Researcher: How does an antibody grip a surface where acidic and basic side chains sit side by side? That is the problem at this site on a YodC family protein from Acinetobacter.

The target is: MSDFEEGDVVYLKSGGPKMTITEIRDARNSCCEWFDQHDELKRGSFKNSTLTKINPRMSNGPNSGSSLNSGGMPTFNL

The starting Fv is: VH: QVQLVQSGAEVKKPGASVKVSCKASGYTFTTYNIHWVRQAPGQGLEWMGYIYPARGEAKYNEKFKGKATMTSDTSASTAYMELSSLRSDDTAVYYCARMPYGDDDEDYWGQGTTVTVSS VL: DIVMTQSPSTLSASVGDRVTITCKASQSIDNFLAWYQQKPGKAPKLLISDATNLASGVPSRFSGSGSGTEFTLTISSLQPDDFATYFCQQDFTRPYTFGQGTKLEIK

HC and LC mark the binder's heavy and light chains, each numbered sequentially.

Modeller: Every structure and binding effect here is computed rather than measured.

Researcher: HC Thr31 makes a backbone hydrogen bond with target Ala27 and rests against Arg28. After HC p.Thr31Asp, does binding go down?

Modeller: Yes, predicted binding falls sharply. No reliable pose emerges, so contacts cannot explain the loss.

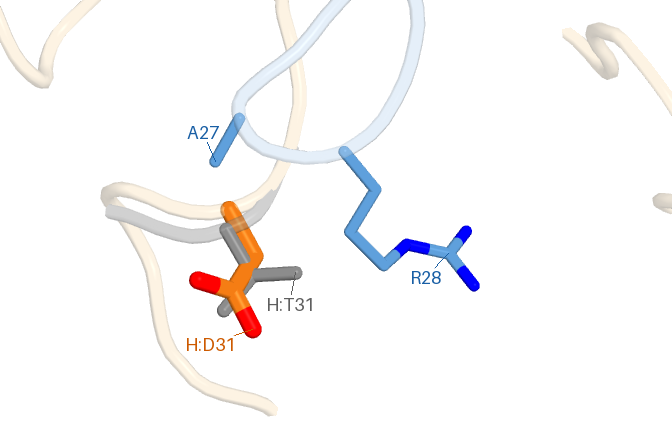
HC p.Thr31Asp, with the old side chain gray, the new one orange, and target Ala27 and Arg28 blue. Dashes in these pictures mark polar contacts in a single prediction; the description keeps to bonds found in a majority of the models.

Researcher: HC Arg55 lies against target Glu5 in a salt bridge. Does HC p.Arg55Ser reduce affinity?

Modeller: Yes, it greatly reduces predicted affinity, and the pose is uncertain. Serine, short and neutral, probably cannot replace that charge pairing.

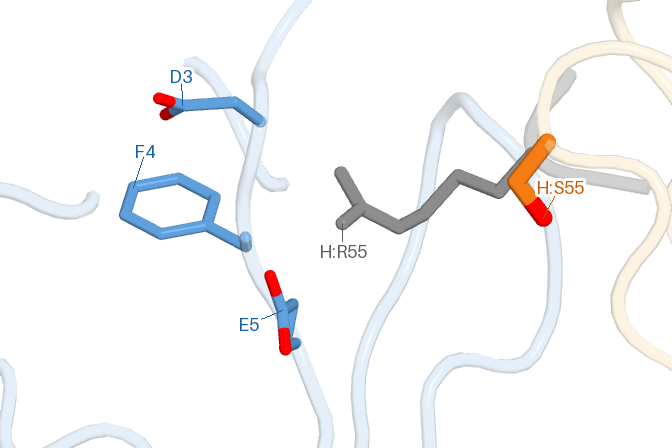
HC p.Arg55Ser, overlaid on the baseline pose, with target Asp3, Phe4 and Glu5.

Researcher: HC Thr31 and Tyr32 both touch target Arg28. Does HC p.Thr31Arg/p.Tyr32Phe improve recognition?

Modeller: No, modelled recognition is much worse, with no settled pose. The new arginine may repel target Arg28, but this mutant cannot separate the swaps.

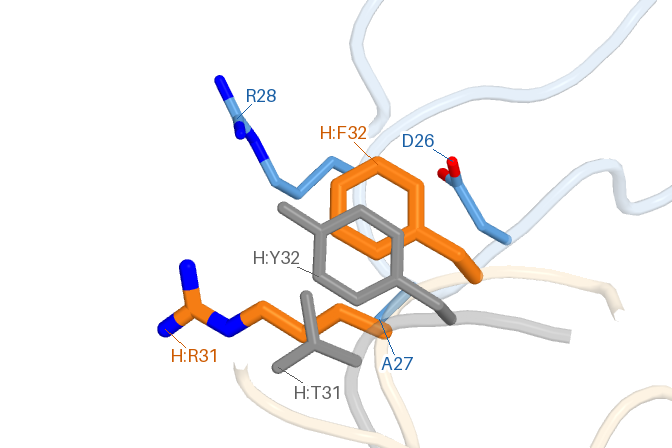
HC p.Thr31Arg/p.Tyr32Phe beside target Asp26, Ala27 and Arg28.

Researcher: HC Tyr32 leans on target Arg28, while LC Arg94 bridges target Glu6 and Glu23. Is HC p.Tyr32Phe/LC p.Arg94Asn predicted to improve on the baseline?

Modeller: No, it is a step backward. HC Phe32 keeps its contact, but LC Asn94 makes no lasting one, and LC Asp91 loses its packing against target Arg25. The missing salt bridges are the likelier cause.

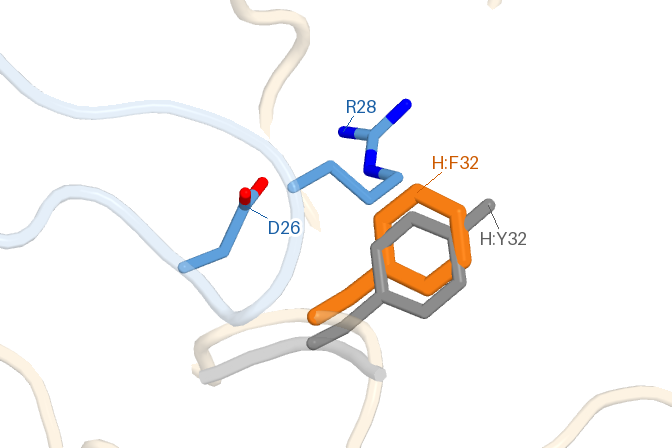
HC p.Tyr32Phe beside target Asp26 and Arg28.

Researcher: Neither HC Ala54 nor HC Met99 touches the target consistently. Evaluate the effect of HC p.Ala54Leu/p.Met99Tyr.

Modeller: Predicted affinity increases, and both swaps join the baseline. Neither new residue makes steady contact, but their surroundings shift. HC Tyr32 hydrogen-bonds to target Arg28, and HC Thr31 moves its packing from target Arg28 to Ala27. HC Asn33 leaves target Asp26 and replaces HC Tyr50 in bonding to the target's Ile24 backbone. Added bulk at either position may reposition the loops.

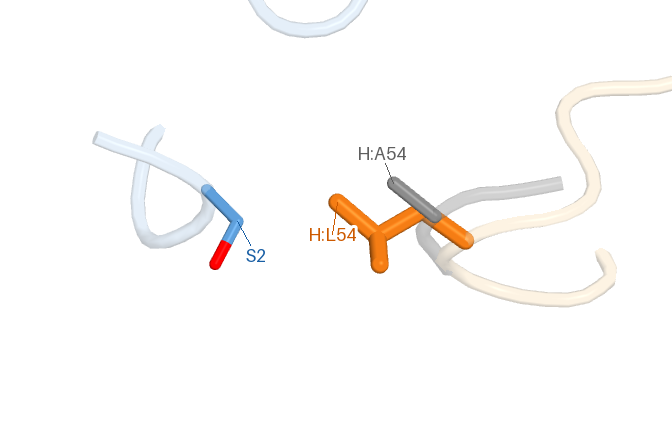
HC p.Ala54Leu with target Ser2.

Researcher: HC Tyr50 hydrogen-bonds to target Glu23, and HC Asp103 pairs with target Lys47. Is HC p.Tyr50Phe/p.Asp103Gly likely to gain or lose affinity?

Modeller: It is expected to lose a great deal. HC Phe50 only grazes target Glu23 and Ile24, and HC Gly103 holds nothing. New packing by HC Asn33 and Tyr52 apparently cannot offset removing both the hydroxyl and the carboxylate.

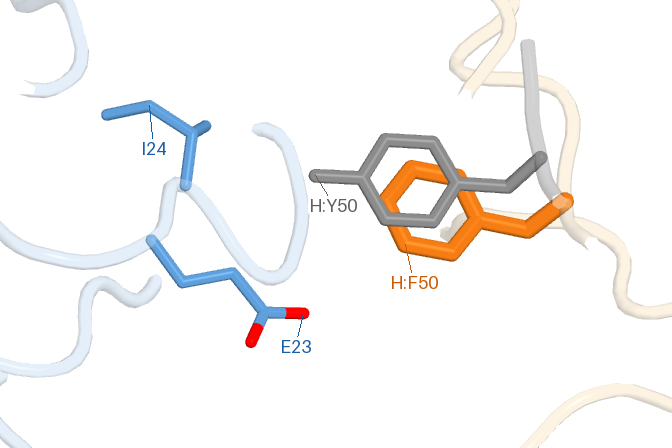
HC p.Tyr50Phe beside target Glu23 and Ile24.

Researcher: HC Asp104 pairs with target Arg28 but sits near the like-charged target Asp26. After HC p.Asp104Lys, does binding go down?

Modeller: Yes, computed binding drops steeply, leaving no dependable pose. Lysine might suit target Asp26, but it probably turns attraction to Arg28 into repulsion.

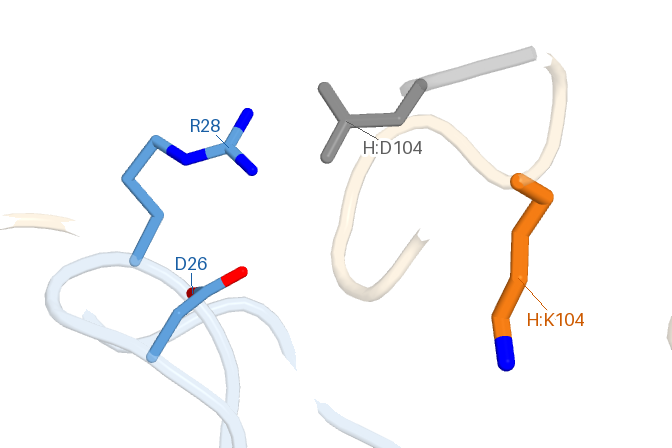
HC p.Asp104Lys, overlaid on the baseline pose, with target Asp26 and Arg28.

Researcher: HC Thr31 now rests against target Ala27 and keeps their backbone bond. Does HC p.Thr31Asp reduce affinity on this baseline?

Modeller: No, it raises predicted affinity and is carried forward. HC Asp31 keeps both contacts and adds a salt bridge to target Arg28. The same swap is very costly on the starting design, so HC Leu54, Tyr99 or both probably arrange the loops to accommodate it.

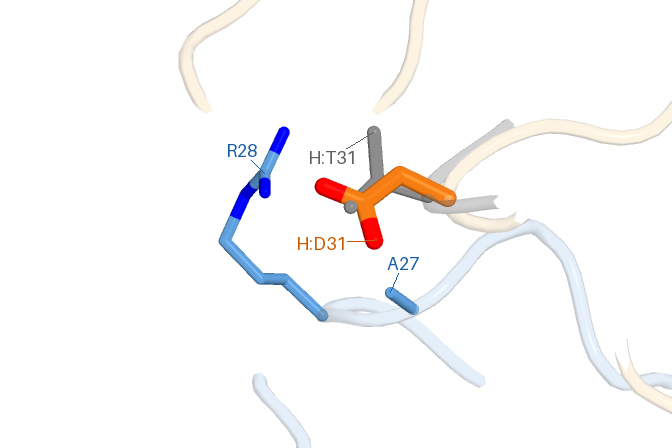
HC p.Thr31Asp beside target Ala27 and Arg28.

Researcher: HC Gly102 only brushes target Asn29. Does HC p.Gly102Asp confer improved recognition?

Modeller: No, predicted recognition worsens. HC Asp102 bridges target Arg28 and Lys47 and hydrogen-bonds to Asn29, but it approaches target Asp26, and HC Asp103 loses its own bridge to Lys47. Repulsion and competition between acids may outweigh the new bonds.

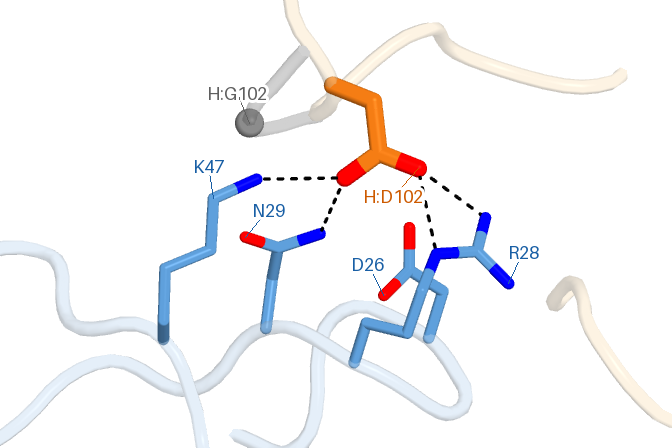
HC p.Gly102Asp among target Asp26, Arg28, Asn29 and Lys47.

Researcher: HC Lys59 pairs with target Glu6, while HC Asp105 has no regular target partner. Is HC p.Lys59His/p.Asp105Glu predicted to be an improvement?

Modeller: No, a large step backward. HC His59 scarcely reaches target Glu6, and HC Glu105 finds no stable contact. Histidine is shorter than lysine and mostly neutral, so the lost bridge is the likely cost.

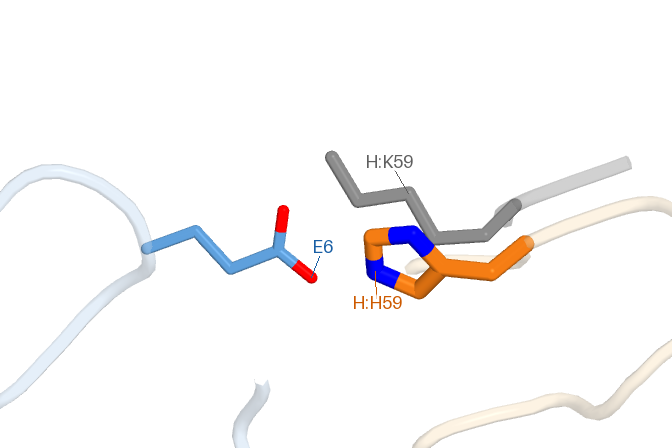
HC p.Lys59His with target Glu6.

Researcher: HC Gly102 skims target Asn29, and HC Asp105 remains unengaged. Evaluate HC p.Gly102Asp/p.Asp105Glu.

Modeller: Computed affinity decreases. HC Asp102 makes the same contacts as before, and HC Asp103 again loses target Lys47. HC Glu105 bridges target Arg28 but also nears Asp26. The loop probably becomes too crowded with negative charge.

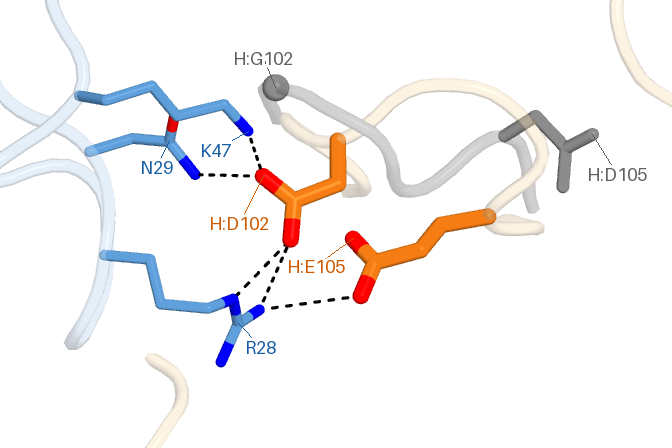
HC p.Gly102Asp/p.Asp105Glu with target Arg28, Asn29 and Lys47.

Researcher: HC Arg55 lies along target Glu5, and LC Arg94 bridges target Glu6 and Glu23. Assess whether HC p.Arg55Gln/LC p.Arg94Tyr gains or loses affinity.

Modeller: It is predicted to lose heavily. HC Gln55 bonds to the target's Phe4 backbone and LC Tyr94 rests on target Glu23, but neither forms a salt bridge, and HC Tyr50 lets go of Glu23. This acidic patch seems to need positive partners.

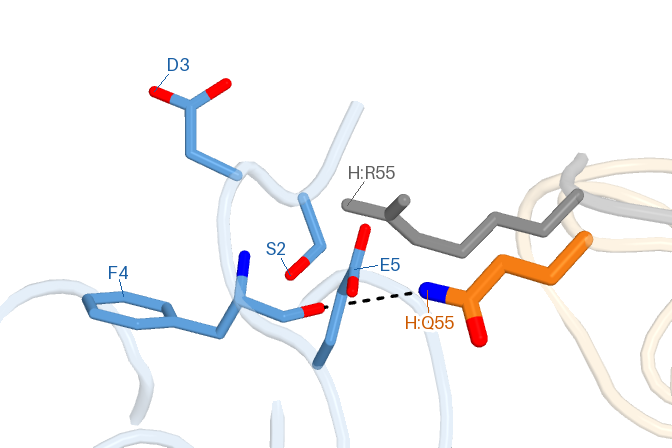
HC p.Arg55Gln with target Ser2, Asp3, Phe4 and Glu5.

Researcher: HC Tyr52 sits against target Ile24. LC Phe92 lies against target Arg43 and bonds to it through the backbone. After HC p.Tyr52Gln/LC p.Phe92Trp, does binding go down?

Modeller: No, predicted binding goes up, and both swaps enter the baseline. LC Trp92 keeps both contacts, HC Gln52 only grazes target Ile24, and HC Arg55 gains a hydrogen bond to the target's Phe4 backbone. The larger indole ring may cover target Arg43 better, though neither swap can be credited alone.

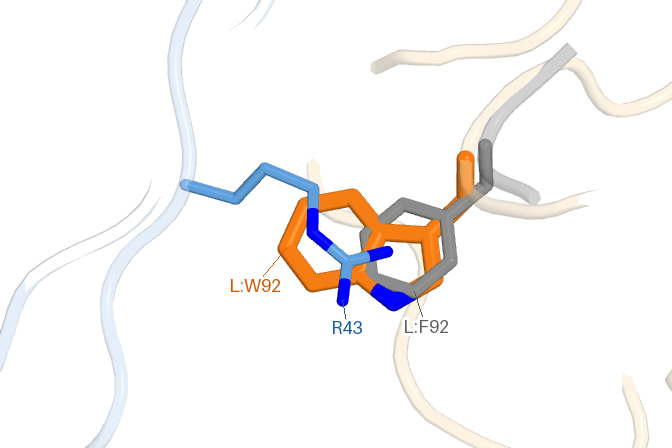
LC p.Phe92Trp beside target Arg43.

Researcher: LC Asp91 holds target Arg25 by packing, a salt bridge and a backbone hydrogen bond. Does LC p.Asp91Gln reduce affinity?

Modeller: Yes, modelled affinity is greatly reduced. LC Gln91 retains only the backbone bond. LC Phe32 now touches target Arg25, but that apparently cannot replace a negative charge.

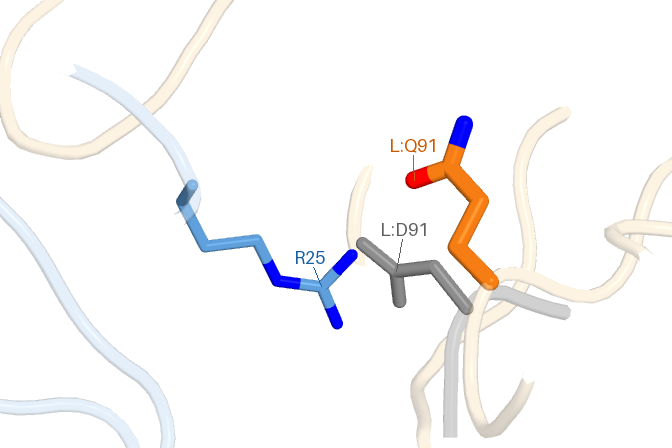
LC p.Asp91Gln beside target Arg25.

Researcher: HC Asp31 holds target Ala27, and HC Tyr101 lies across target Arg25 and Asn29. Does HC p.Asp31Ile/p.Tyr101Gln improve recognition?

Modeller: No, predicted recognition worsens severely, and the mutant has no trustworthy pose. Losing the acid, the aromatic ring or both could be responsible.

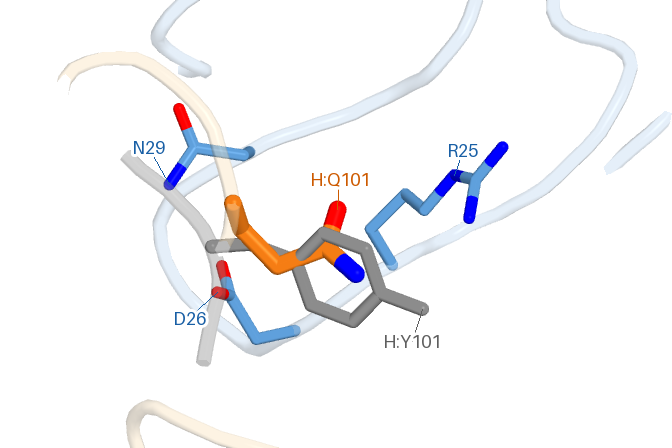
HC p.Tyr101Gln with target Arg25, Asp26 and Asn29.

Researcher: Which design comes out best overall?

Modeller: The one carrying HC p.Thr31Asp/p.Tyr52Gln/p.Ala54Leu/p.Met99Tyr and LC p.Phe92Trp, which is predicted to bind far better than the start.

Its sequence is: VH: QVQLVQSGAEVKKPGASVKVSCKASGYTFTDYNIHWVRQAPGQGLEWMGYIQPLRGEAKYNEKFKGKATMTSDTSASTAYMELSSLRSDDTAVYYCARYPYGDDDEDYWGQGTTVTVSS VL: DIVMTQSPSTLSASVGDRVTITCKASQSIDNFLAWYQQKPGKAPKLLISDATNLASGVPSRFSGSGSGTEFTLTISSLQPDDFATYFCQQDWTRPYTFGQGTKLEIK

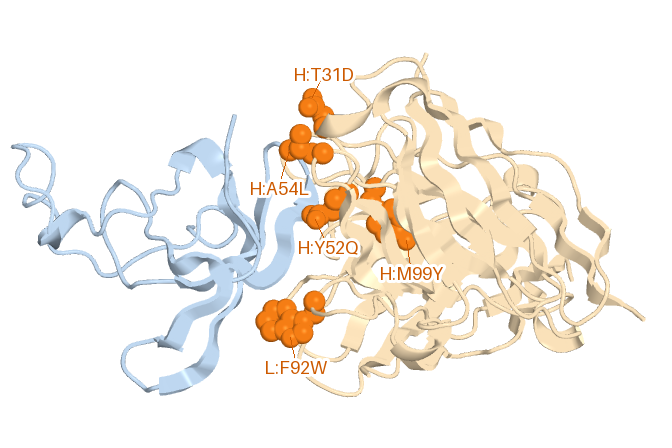
The final complex, with the target pale blue, the binder pale orange and the changed side chains as orange spheres.

Researcher: What does this target want from a binder?

Modeller: The predictions favor charges matched patch by patch. The target's Glu5, Glu6 and Glu23 suit long basic side chains at HC 55, HC 59 and LC 94, with the hydroxyls of HC Tyr50 and LC Tyr96 also bonding to Glu23. Target Arg25 suits an acid at LC 91 and an aromatic ring at HC 101. Target Lys47 pairs with HC Asp103, target Arg43 accepts a large aromatic at LC 92, and HC Asn33 holds the target backbone.

Bulkier residues at HC 54 and 99 are favored as a pair, and aspartate at HC 31 helps only on the baseline containing them. The predictions argue against neutralizing the established salt bridges, reversing the charge of HC Asp104, or crowding more acids near target Asp26, even when those acids form new bridges.